# Swaps in a minibinder against a cyanobacterial transposase-family protein

The target is a protein from Cyanophyceae annotated as containing an IS204/IS1001/IS1096/IS1165 transposase zinc-finger domain, and the sequence used may be only one domain of it. The site comprised a helix near its N-terminus, adjacent strands and a neighbouring loop.

Target sequence: MASTRELKILTQLLNLEGIKVISFRQYKGLGIILQIESVSNESICPRCGIKTRQLHQNHKYIIKDLPWGEQQVFLEINKRQFKCKKCQKPFTEDLYFVAKRRKYTKRLANKTVKELLKSDIQTIAIKGNLTTGEIEKMLQDASRENTD

Starting binder, 68 residues: SERKERLRNELAGMFLDMMDDVMEEFEEEMEYVDDEEEKERRRRRMDRKFDEMLEMYPRMKKMIEKID

The binder's first helix lay across target L13, F24 and the W68–G69 loop, while its second ran along the target helix from R5 to L13. Each mutant was built from, and compared with, the parent, meaning the leading design at that point. All structures and outcomes here come from computed predictions, and no affinity was measured.

## 1. G13→N

G13→N gave a much lower predicted affinity. Binder G13 had only grazed target W68 and G69, yet the mutant could not be placed reliably on the target. Glycine has no side chain, so it may have allowed a close approach to the loop that asparagine obstructed.

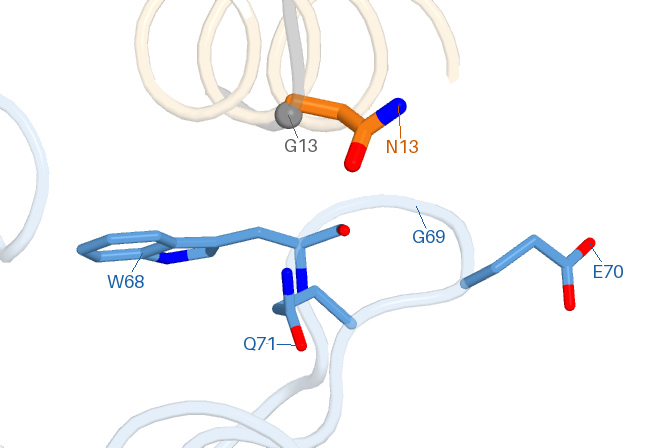
G13→N beside target W68, G69, E70 and Q71, with the old side chain gray, the new one orange and target residues blue. Only one of the repeated predictions is pictured each time, with dashes for its possible hydrogen bonds; the text counts only contacts that most of the models share.

## 2. D51→I

With D51→I, predicted affinity fell sharply. D51, on the binder's second helix, had rested against target R5 and formed a salt bridge with it. Isoleucine cannot pair with a positive charge, which probably explains why no dependable complex emerged.

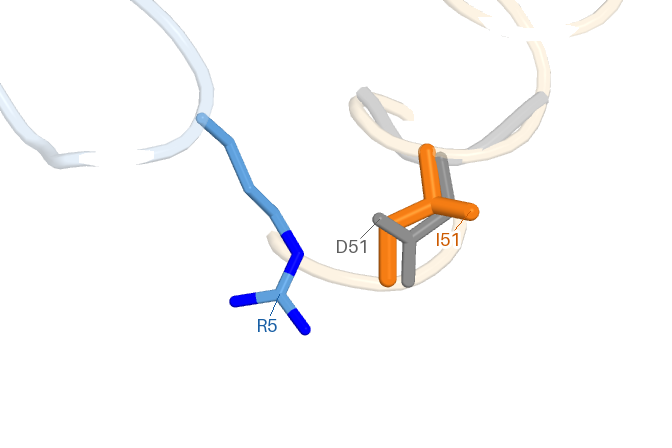
D51→I near target R5, with the mutant overlaid on the parent's pose.

## 3. N9→W/E24→A

Predicted affinity was far lower for N9→W/E24→A. On the binder's first helix, N9 had made a backbone-to-backbone hydrogen bond with target G69, and E24 a salt bridge with target K28. The mutant's position was uncertain. Bulk beside the loop, the missing charge or both could have been responsible.

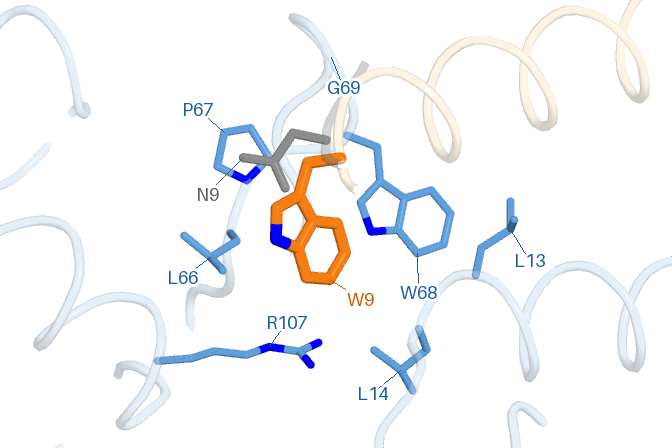
N9→W among target L66, P67, W68, G69 and R107.

## 4. N9→Y/M53→E

N9→Y/M53→E came out much lower in predicted affinity. A large ring replaced the binder residue bonded to target G69, and a charge replaced the methionine that had covered hydrophobic target I9. Either might have been unwelcome, and the model found no convincing arrangement.

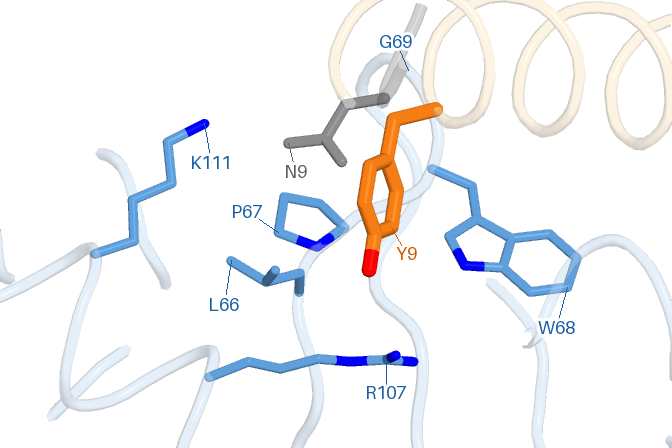
N9→Y near target L66, P67, W68, G69 and K111.

## 5. A12→Y/F50→W

The pair A12→Y/F50→W lowered predicted affinity greatly. Binder A12 had nestled against target L13 and W68, and binder F50 against target R5, E6 and I9. Both swaps enlarged side chains that were already in contact, so crowding at either could account for the failure to dock reliably.

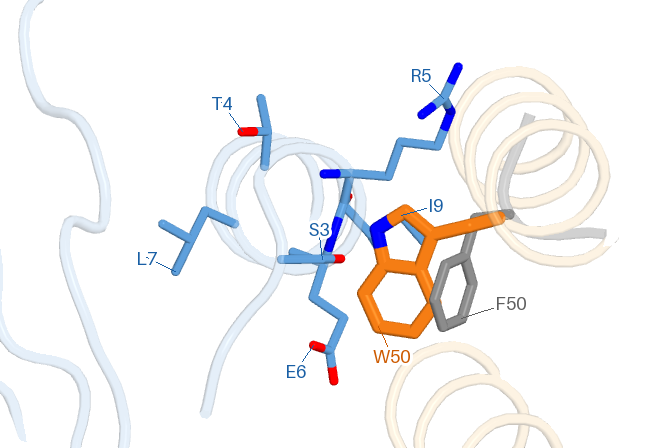
F50→W overlaid on the parent's pose, near target R5, E6 and I9.

## 6. E10→R

A steep drop in predicted affinity followed E10→R. Binder E10 had merely brushed target G69, so its contacts did not explain why the mutant lacked a trustworthy pose. The reversed charge or longer side chain may have mattered.

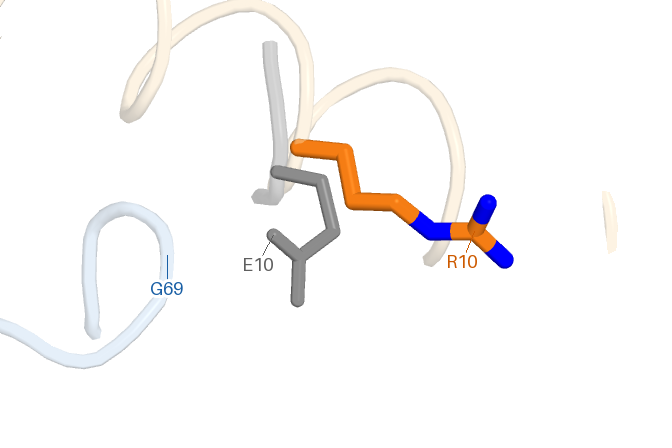
E10→R beside target G69.

## 7. N9→S

For N9→S, predicted affinity was higher. Binder S9 kept the backbone-to-backbone hydrogen bond with target G69 and added hydrogen bonds to the backbone of P67 and G69. Serine holds its hydroxyl close to the helix, which probably suited a loop lying so near. This mutant became the parent.

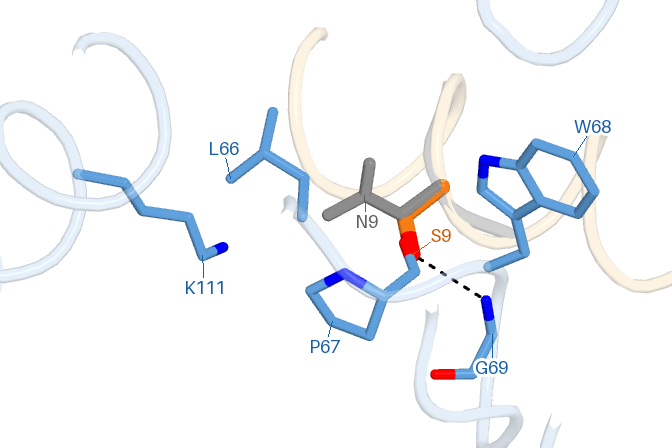
N9→S beside target L66, P67, W68, G69 and K111.

## 8. L16→F/D20→R

L16→F/D20→R raised predicted affinity. Binder L16 had touched target I32, W68 and Q71, whereas F16 kept I32 and W68, left Q71 and reached L10, F24 and Q26. At binder position 20, aspartate's hydrogen bond to target Q26 gave way to arginine lying against F24. Elsewhere, binder L54 gained contact with target Q12, and binder A12 lost target L13.

The phenyl ring plausibly filled this largely hydrophobic patch better, though the two swaps could not be credited separately. Both were carried forward with S9 as the new parent.

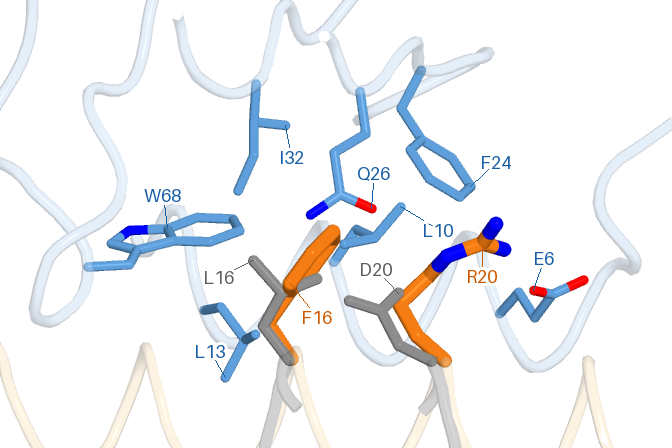
L16→F/D20→R among target L10, F24, Q26, I32 and W68.

## 9. A12→K

A12→K left predicted affinity far below the parent's. Binder A12 had sat against the ring of target W68, and with lysine there the complex was no longer modelled with confidence. A place that suited a methyl group seemed unable to take a long, charged side chain.

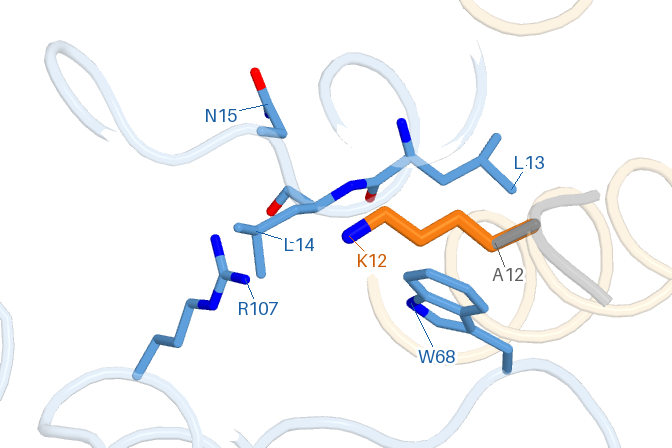
A12→K overlaid on the parent's pose, near target L13, W68 and R107.

## 10. F16→V

Predicted affinity was much lower after F16→V. Binder V16 retained target W68 but lost L10, F24, Q26 and I32, and binder L54 slipped off target Q12. Valine is hydrophobic but short, suggesting that this position needed reach as well as a nonpolar surface.

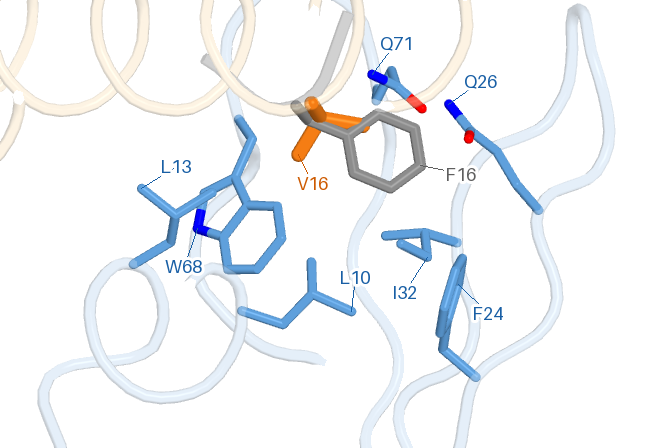
F16→V with target L10, F24, Q26, I32 and W68.

## 11. R20→K/F50→L

R20→K/F50→L left predicted affinity about the same. Binder K20 lay against target F24 as arginine had. Binder L50 kept target R5 and I9 but not E6, and binder L54 lost target Q12. Both swaps preserved the general character of the side chain, which may be why they were tolerated together. The parent was retained.

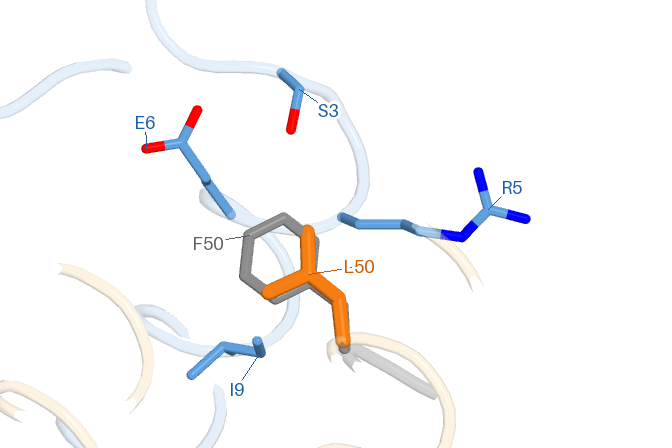
F50→L near target S3, R5, E6 and I9.

## 12. D34→S

D34→S made no real difference to predicted affinity. The position lay in a binder loop, where neither aspartate nor serine had any lasting contact with the target. The swap was not kept.

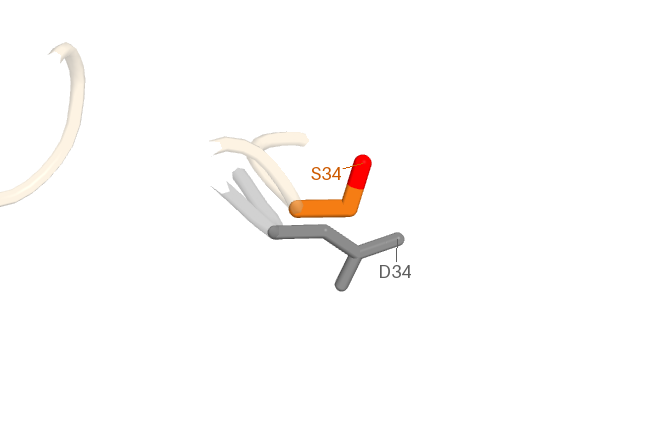
D34→S, with no target residue close enough to be drawn.

## 13. S9→Y/Y57→S

With S9→Y/Y57→S, predicted affinity was far lower. Binder Y9 leaned on target L66 and K111 and kept the backbone-to-backbone bond with G69, but serine's added hydrogen bonds were gone. Binder S57 only skimmed target Q12 and L13, which tyrosine had covered, and binder L54 lost Q12. Both helices thus gave up contacts, and the cost could not be assigned to one swap.

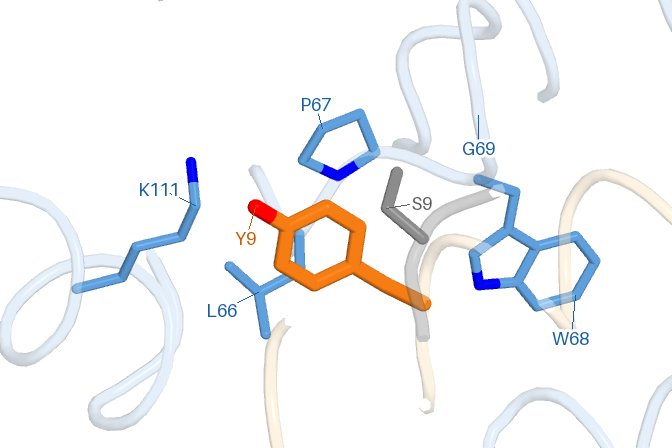
S9→Y beside target L66, P67, W68, G69 and K111.

## 14. E10→D

Predicted affinity was essentially unchanged by E10→D. Binder D10 made the same glancing contact with target G69 as glutamate. Set beside E10→R, this suggested that a negative charge or modest size mattered more than the exact side chain. The parent kept E10.

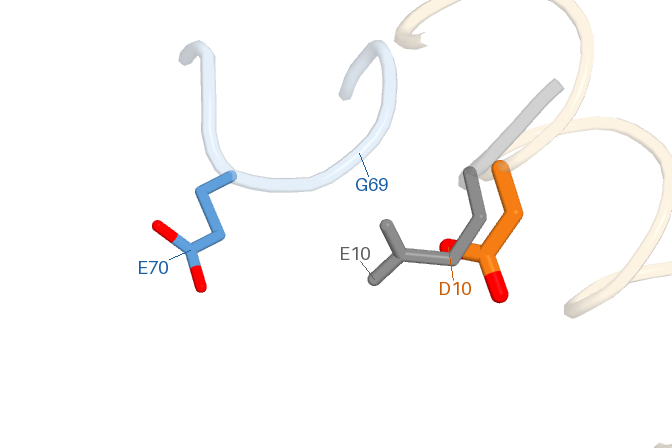
E10→D near target G69 and E70.

## 15. E2→S/A12→L

E2→S/A12→L brought a large fall in predicted affinity. Serine could not replace binder E2's salt bridge with target K118, leucine added bulk against target W68, and no reliable pose remained. Every enlargement of binder A12, whether aromatic, charged or aliphatic, had now accompanied a large loss. That pointed to limited room, although only lysine was tested alone.

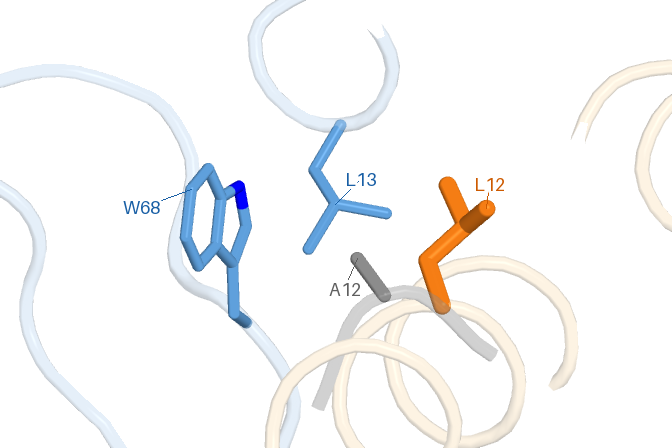
A12→L overlaid on the parent's pose, near target L13 and W68.

## 16. E10→R/Y57→D

The E10→R/Y57→D mutant had a much lower predicted affinity. Aspartate put a short, charged side chain where the ring of binder Y57 had covered target Q12 and L13, and the binder's placement became uncertain. E10→R alone had done as much to the starting design, so the share due to Y57→D was unclear.

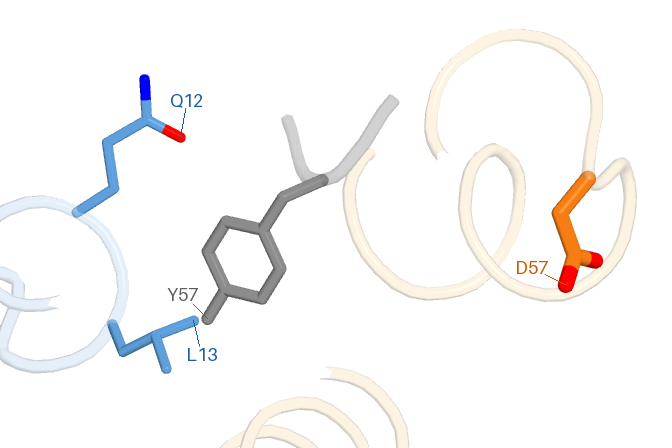
Y57→D overlaid on the parent's pose, near target Q12 and L13.

## 17. L54→Y

L54→Y sent predicted affinity far lower. Like leucine, binder Y54 touched target K8, I9 and Q12, and it added a hydrogen bond with Q12 involving the backbone, but the binder shifted on the target. The larger ring may have displaced the second helix at a cost the new bond could not repay.

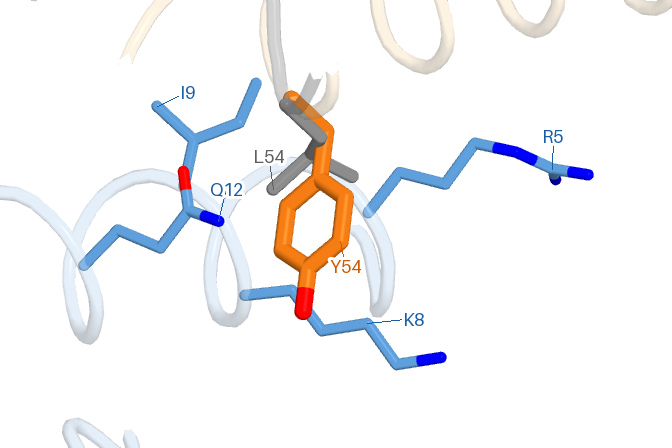
L54→Y among target R5, K8, I9 and Q12.

## The resulting design

The best design was mutant 8, carrying N9→S/L16→F/D20→R. Its predicted affinity was far higher than the starting binder's, and its interface was modelled with confidence.

Final sequence: SERKERLRSELAGMFFDMMRDVMEEFEEEMEYVDDEEEKERRRRRMDRKFDEMLEMYPRMKKMIEKID

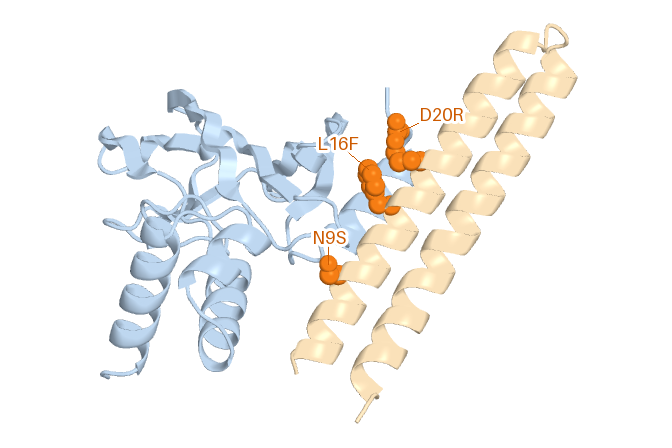
The whole final complex, with the target pale blue, the binder pale orange and side chains that differ from the start as orange spheres.

## What the predictions favored

Near the target's P67–G69 loop, the predictions favored small binder residues: serine at 9 to hydrogen-bond with the backbone, alanine at 12 against W68, and glycine at 13. Binder position 10 accepted either acidic residue. Position 16 called for a large hydrophobic side chain, with phenylalanine spanning target L10, F24, I32 and W68, while arginine or lysine served at 20.

Along the target helix, the predictions favored aspartate at binder position 51 opposite R5 and leucine at 54, with phenylalanine or leucine at 50. Binder M53 and Y57, over target I9, Q12 and L13, and binder E2, paired with target K118, looked worth keeping, though they were changed only in double swaps. Binder F15, M19, M23, D47 and K61 also made contacts but were never varied.

The changes to avoid, by these predictions, were added bulk at binder positions 12, 13 and 54, arginine at 10, a short side chain at 16, loss of the acid at 51 and, less certainly, a large ring at 9.